# Fitting a nanobody to a DUF2917 domain

A tryptophan, with its broad aromatic ring, is the landmark of this site on the DUF2917 domain-containing protein from Chitinimonas taiwanensis. Our binder is a 125-residue nanobody. None of these binders has been made or tested; structures and outcomes alike are computed.

Target: MQQSYRLSKESLLTLPTRAGSCIAVESGVIWFTAAGADIVLGRGHSYQLAQDEALLIQALADTHFSLRSEARTPNLPLRLANLFGRNKLLSH

Starting nanobody: QVQLVESGGGSVQAGGSLRLSCAASGYLDDDDLVGWFRQAPGKEREGVAALLVGSGSTYYADSVKGRFTVSLDNAKNTVYLQMNSLKPEDTALYYCAAVKIGIVRIWSSRDYAYWGQGTQVTVSA

Folding the sequences together gives this model.
Amino acid sequence: MQQSYRLSKESLLTLPTRAGSCIAVESGVIWFTAAGADIVLGRGHSYQLAQDEALLIQALADTHFSLRSEARTPNLPLRLANLFGRNKLLSH
Amino acid sequence: QVQLVESGGGSVQAGGSLRLSCAASGYLDDDDLVGWFRQAPGKEREGVAALLVGSGSTYYADSVKGRFTVSLDNAKNTVYLQMNSLKPEDTALYYCAAVKIGIVRIWSSRDYAYWGQGTQVTVSA
Repeated sequence: MQQSYRLSKESLLTLPTRAGSCIAVESGVIWFTAAGADIVLGRGHSYQLAQDEALLIQALADTHFSLRSEARTPNLPLRLANLFGRNKLLSH
Repeated sequence: QVQLVESGGGSVQAGGSLRLSCAASGYLDDDDLVGWFRQAPGKEREGVAALLVGSGSTYYADSVKGRFTVSLDNAKNTVYLQMNSLKPEDTALYYCAAVKIGIVRIWSSRDYAYWGQGTQVTVSA
């Protein structure tokens, strides 16, 4: 499953992710910490996540990126559904 | 293709300040990340501060937050590391490094492509 996100420069987004998911940046630059490493990911590049975690992602420029999850979607808790996918693009 | 030259190292007493310079001979563009690393005797090289040229975003290791400031002078093509409130544990050989972003672990020296030769900072008690 794939979802797209758009963030304004300086915006923050907390994004639940699973091990094996792939973040790909279509335009812009993001910064996040994954498995203890601080990653800067630029346009045209992708990064495979090593563990389940909630990422705090900061846009360092106006950014368009996608998250591709493994083939299964969660079929359970509303907390996961509430964290899933709806944008926070304009909240700060 | 890019050459980096550090300067400004020296000896100072604890509580003192130093400013390191990293002059780049090649063009630094918006996609360049410039990092400062240090290596104390018997220790591994560690990241200290970094700056993304295009956005001006800066990053600091926890051990130096509030004391060190990284900045860029575009006209001189030079990155600075202002070090205040220096402590003996800041004693190290300081390196400037650069890389064009794609995927960069900010604090991993292996991800940086260009390196200076280093400048020594010694902080006495």

Numbering is sequential along each chain, not an antibody scheme. Mutations are always in the nanobody, and each variant is compared with the working design, the best so far.

## 1. Position 101

The starting design has no reliable pose, so we cannot say what its residues touch. What happens if we mutate isoleucine 101 to asparagine, in the CDR3 loop?

Result: The variant ranks lower. It also lacks a dependable pose, so contacts cannot explain why.

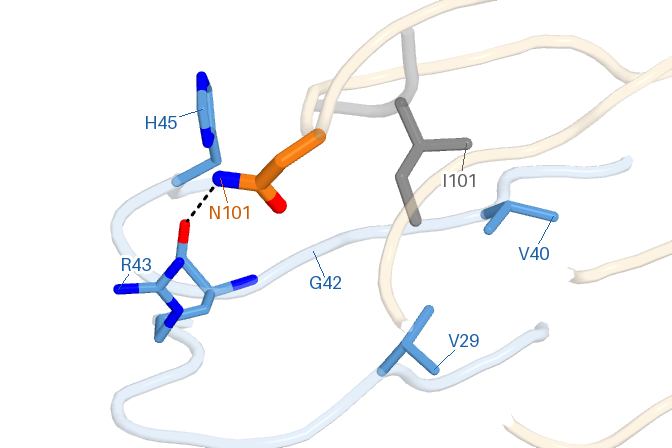
Isoleucine 101 to asparagine near target Val29, Val40 and Gly42, with the old side chain gray, the new one orange and target residues blue. Throughout, dashed lines are the polar contacts of just the one model drawn; the description keeps to bonds found in a majority of the models.

## 2. Position 106

Further along CDR3, how does isoleucine 106 to histidine fare?

Result: Predicted affinity decreases. The more polar ring leaves the binder's placement unresolved.

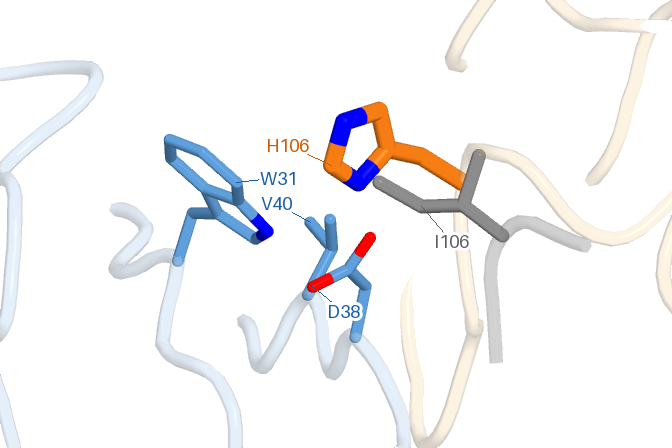
Isoleucine 106 to histidine near target Trp31, Asp38 and Val40.

## 3. Positions 55, 101 and 104

What if we combine serine 55 to leucine in CDR2 with isoleucine 101 to tyrosine and valine 104 to tyrosine in CDR3?

Result: This bulkier variant ranks lower. No clear pose emerges, and we cannot blame any single mutation.

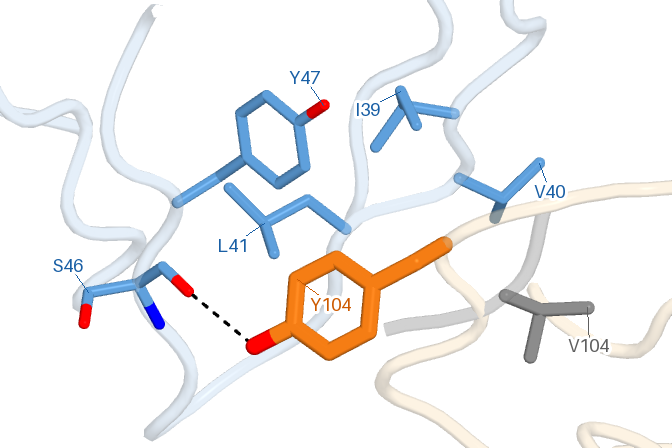
Valine 104 to tyrosine near target Ile39, Val40 and Leu41.

## 4. Positions 52, 104 and 105

Take leucine 52 to valine in CDR2, with valine 104 to isoleucine and arginine 105 to histidine in CDR3. What would you expect?

Result: Predicted affinity decreases, with no trustworthy pose to suggest a cause.

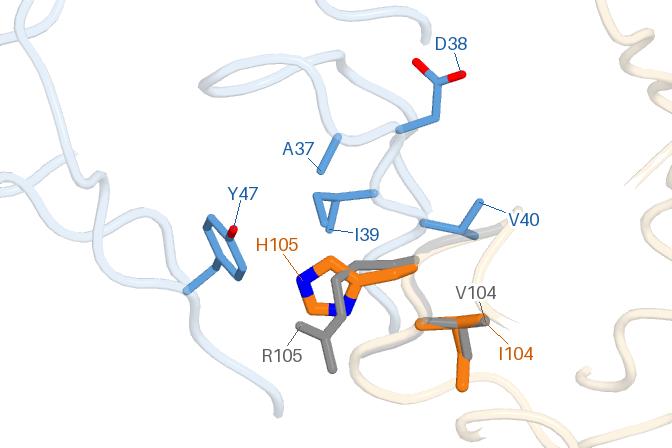
Arginine 105 to histidine and valine 104 to isoleucine near target Asp38, Ile39 and Val40.

## 5. Position 102

What does glycine 102 to tryptophan, the smallest residue for the largest, do in CDR3?

Result: It ranks lower, and the pose stays uncertain. We still hold the starting design.

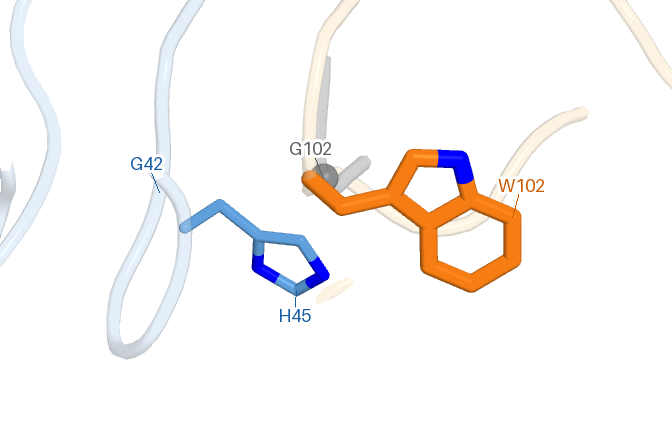
Glycine 102 to tryptophan near target Gly42 and His45.

## 6. Position 106

How about isoleucine 106 to methionine, a branched side chain for an unbranched one?

Result: Predicted affinity increases greatly, and this becomes the working design. A credible pose appears, with Met106 against target Trp31 and Val40. A flexible, nonpolar chain may settle onto that patch more readily in this background.

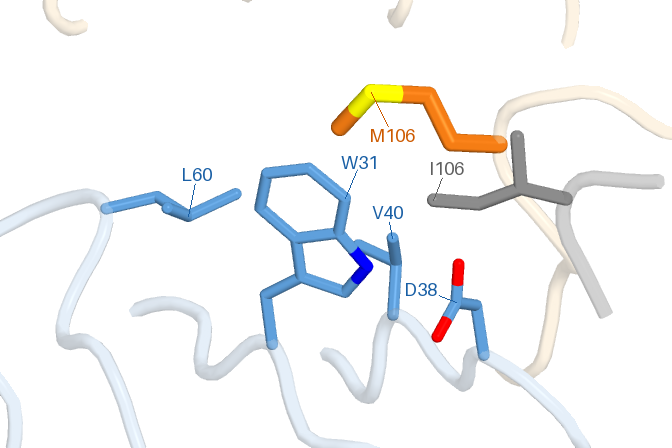
Isoleucine 106 to methionine near target Trp31, Asp38 and Val40.

## 7. Positions 103, 106 and 107

Besides those Met106 contacts, Ile103 rests against target Leu41, His45 and Tyr47, while Trp107 grazes target Trp31 and Asp38. What follows from isoleucine 103 to alanine, methionine 106 to isoleucine and tryptophan 107 to arginine?

Result: The modelled interface deteriorates sharply. Ala103 only brushes the target, and Arg107 finds no lasting contact. Ile106 keeps methionine's partners and adds a backbone hydrogen bond with target Asp38, while CDR2 loses target Lys9 and Val29 but gains Leu60. Lost packing at 103 is a plausible cause, though not isolated here.

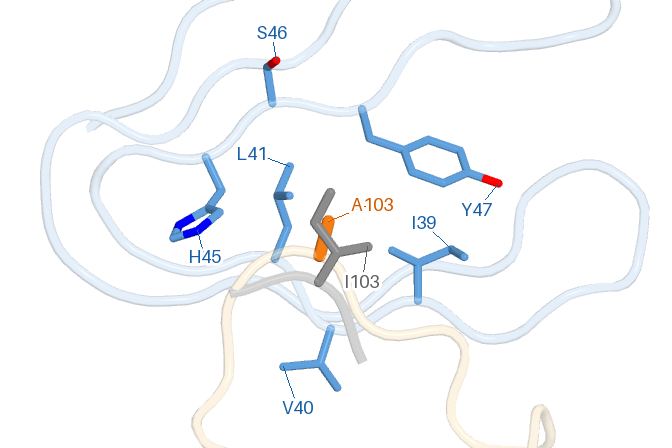
Isoleucine 103 to alanine near target Leu41, His45 and Tyr47.

## 8. Position 103

Ile103 lies against target Leu41, His45 and Tyr47. What comes of isoleucine 103 to leucine alone?

Result: The variant ranks lower. Leu103 keeps Leu41 and Tyr47 but loses His45. The two residues are isomers, so the position of the branch probably matters.

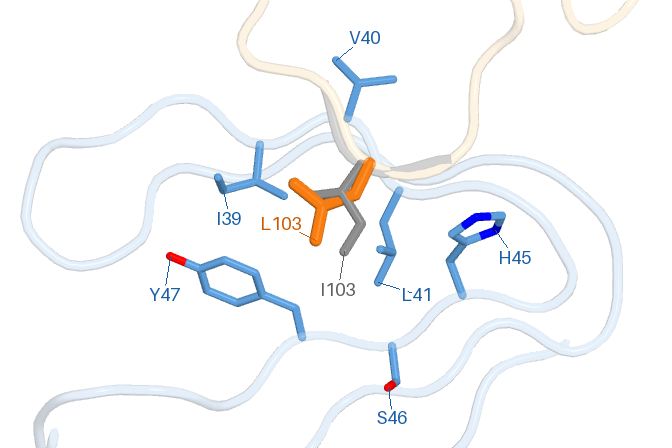
Isoleucine 103 to leucine near target Leu41, His45 and Tyr47.

## 9. Position 101

Ile101 touches target Val29 and Val40. How does isoleucine 101 to tyrosine fare by itself?

Result: Predicted affinity decreases steeply, and the pose becomes unreliable. These valines may suit a compact aliphatic partner better than a large ring.

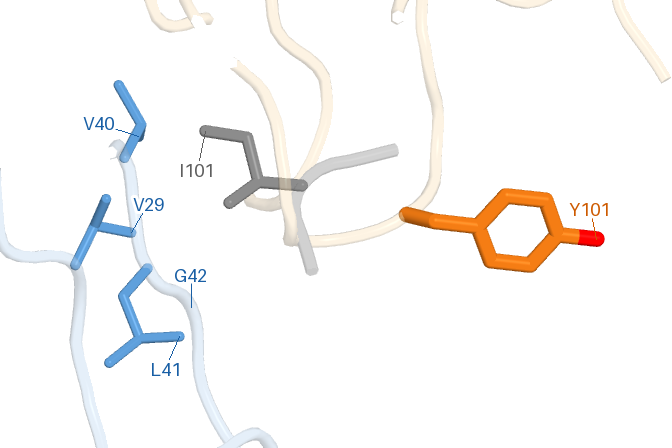
Isoleucine 101 to tyrosine, laid onto the earlier design's pose, near target Val29 and Val40.

## 10. Position 57

In CDR2, Ser57 hydrogen-bonds to target Glu10. What do you predict for serine 57 to arginine?

Result: It ranks far lower, with no convincing pose. Arginine could in principle pair with glutamate, but it may be too large here or repelled by target Lys9.

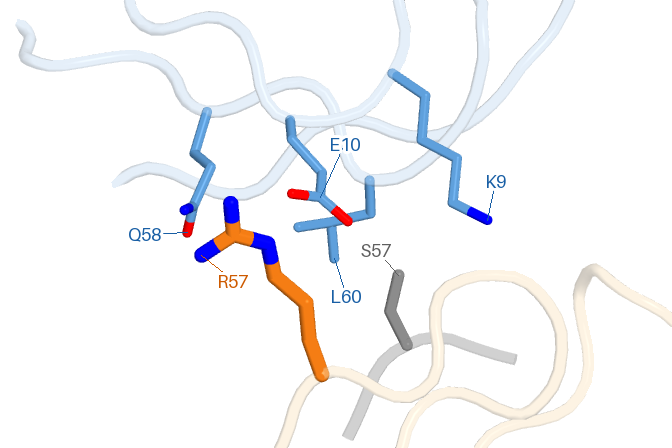
Serine 57 to arginine near target Lys9, Glu10 and Leu60.

## 11. Position 55

Ser55 touches target Lys9 and Ala61, hydrogen-bonds to Lys9 through its own backbone, and also bonds to the backbone of target Leu60. What happens with serine 55 to aspartate?

Result: Predicted affinity decreases greatly, and the pose is no longer dependable. Perhaps this short side chain holds its charge too close to the Leu60 backbone and nearby nonpolar surface.

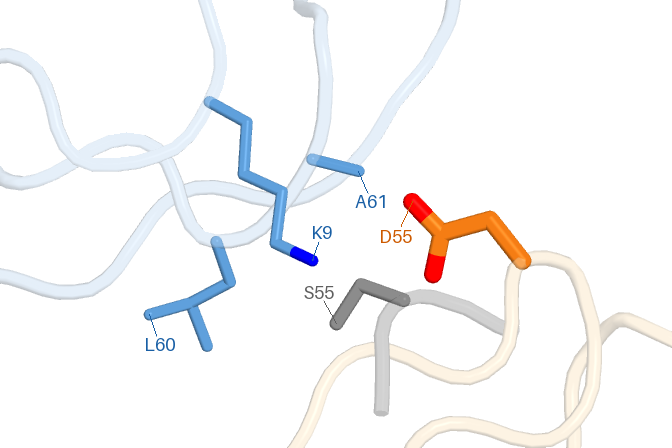
Serine 55 to aspartate near target Lys9, Leu60 and Ala61.

## 12. Positions 55, 57 and 104

Ser55 and Ser57 make the hydrogen bonds just described, and Val104 pairs backbones with target Val40. What about serine 55 to leucine, serine 57 to alanine and valine 104 to leucine?

Result: The modelled interface deteriorates badly. Leu55 touches target Leu60 and Ala61, and Leu104 keeps its backbone bond while adding packing on Val40. But both serines' hydrogen bonds vanish, and Leu52 leaves target Val29. The added packing apparently cannot offset these losses.

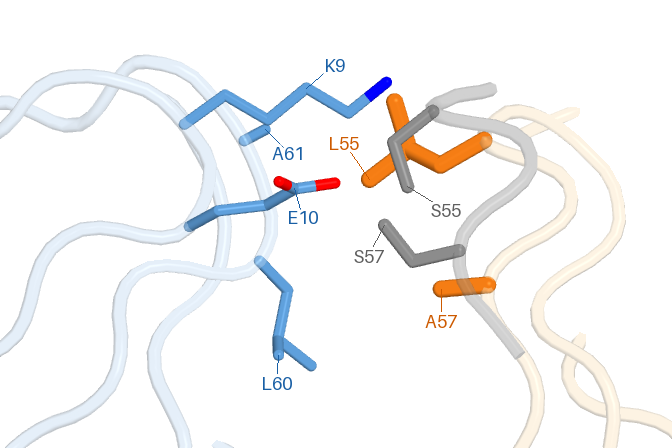
Serine 55 to leucine and serine 57 to alanine near target Lys9, Glu10 and Leu60.

## 13. Positions 101, 102 and 106

Ile101 meets target Val29 and Val40, Gly102 pairs backbones with target Gly42, and Met106 covers target Trp31 and Val40. Where do isoleucine 101 to phenylalanine, glycine 102 to glutamine and methionine 106 to leucine take us?

Result: The variant ranks far lower and has no reliable pose. A ring at 101 or a side chain at 102 might crowd the target strand, but we cannot separate the three effects.

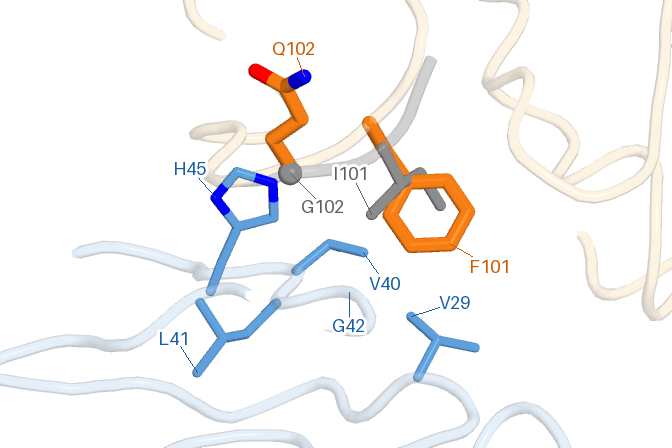
Isoleucine 101 to phenylalanine and glycine 102 to glutamine near target Val29, Val40 and Gly42.

## 14. Position 59

In CDR2, Tyr59 leans on target Trp31 and Leu60. What does tyrosine 59 to phenylalanine do?

Result: The modelled interface improves, giving a new working design. Phe59 keeps both partners, which may prefer a ring without a hydroxyl. Elsewhere, Arg105 gains target Ile39, and the Met106 backbone and Trp107 form hydrogen bonds with target Asp38. Ser55 loses its Lys9 packing and Leu60 bond, and Ser57 its Glu10 bond, so those contacts appear dispensable.

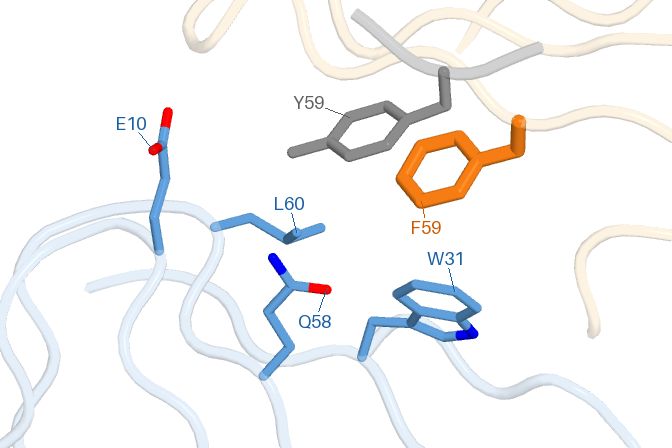
Tyrosine 59 to phenylalanine near target Trp31 and Leu60.

## 15. Positions 52, 55 and 106

Leu52 now touches target Leu60, the Ser55 backbone bonds to target Lys9, and Met106 contacts target Trp31 and Asp38. How do leucine 52 to alanine, serine 55 to glutamate and methionine 106 to isoleucine fare together?

Result: Predicted affinity increases, and we carry all three forward. Ala52 makes no stable contact, but Glu55 keeps the Lys9 bond and reaches target Val29 and Leu60, while Ser57 also meets Leu60. Ile106 retains the backbone bond with Asp38 and trades Trp31 for Val40. Glutamate's longer chain may pack where aspartate's could not, although the background differs and no mutation earns sole credit.

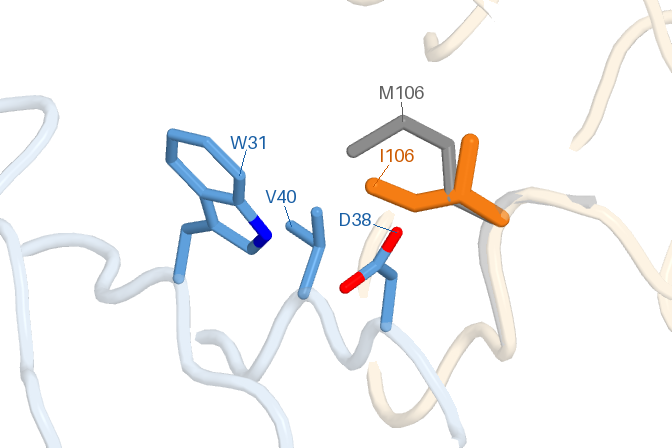
Methionine 106 to isoleucine near target Trp31, Asp38 and Val40.

## 16. Position 105

Arg105 lies against target Ile39. What changes with arginine 105 to asparagine?

Result: The ranking is essentially unchanged, and the working design stays. Asn105 also touches Ile39, suggesting that neither arginine's length nor its charge is required.

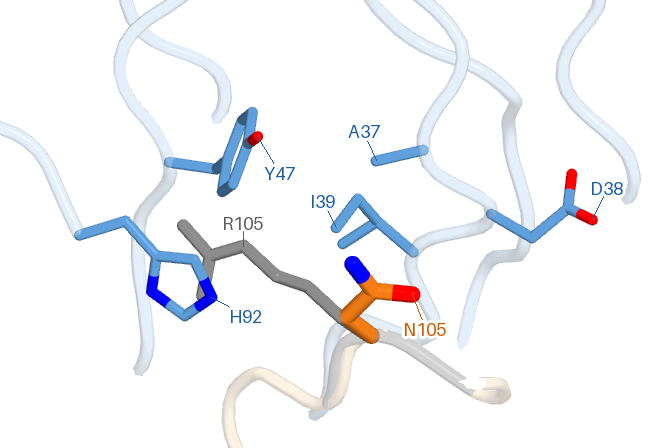
Arginine 105 to asparagine near target Asp38, Ile39 and Tyr47.

## What does this target want?

The best design is variant 15, which ranks far higher than the start and has a confidently predicted interface. It carries Ala52, Glu55 and Phe59, with position 106 back at isoleucine.

Final nanobody: QVQLVESGGGSVQAGGSLRLSCAASGYLDDDDLVGWFRQAPGKEREGVAALAVGEGSTFYADSVKGRFTVSLDNAKNTVYLQMNSLKPEDTALYYCAAVKIGIVRIWSSRDYAYWGQGTQVTVSA

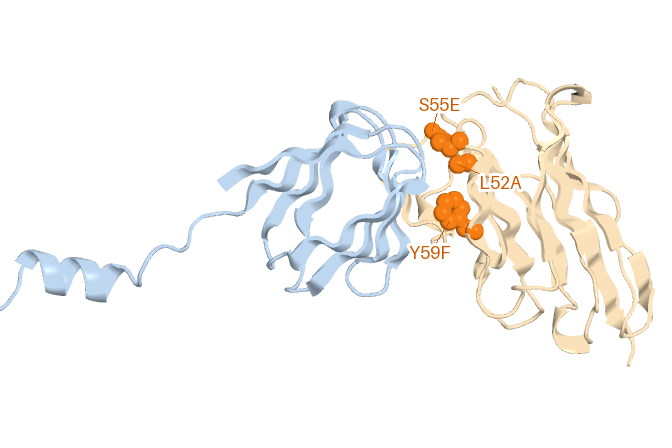
The final complex, with the target pale blue, the binder pale orange and side chains that differ from the start as orange spheres.

The predictions favor a CDR3 that runs along the target's strand, with binder residues 102, 104 and 106 pairing backbones with target Gly42, Val40 and Asp38. They favor glycine at 102, isoleucine at 101 against target Val40, and isoleucine at 103 against target Leu41, His45 and Tyr47. Position 106 suits methionine or isoleucine, depending on its surroundings. Trp107 bonds to target Asp38, while 105 accepts arginine or asparagine.

In CDR2, they favor phenylalanine at 59 against target Trp31 and Leu60, serine at 57, and glutamate at 55 alongside alanine at 52. They disfavor tyrosine or asparagine at 101, tryptophan at 102, leucine at 103, histidine at 106, aspartate at 55 and arginine at 57.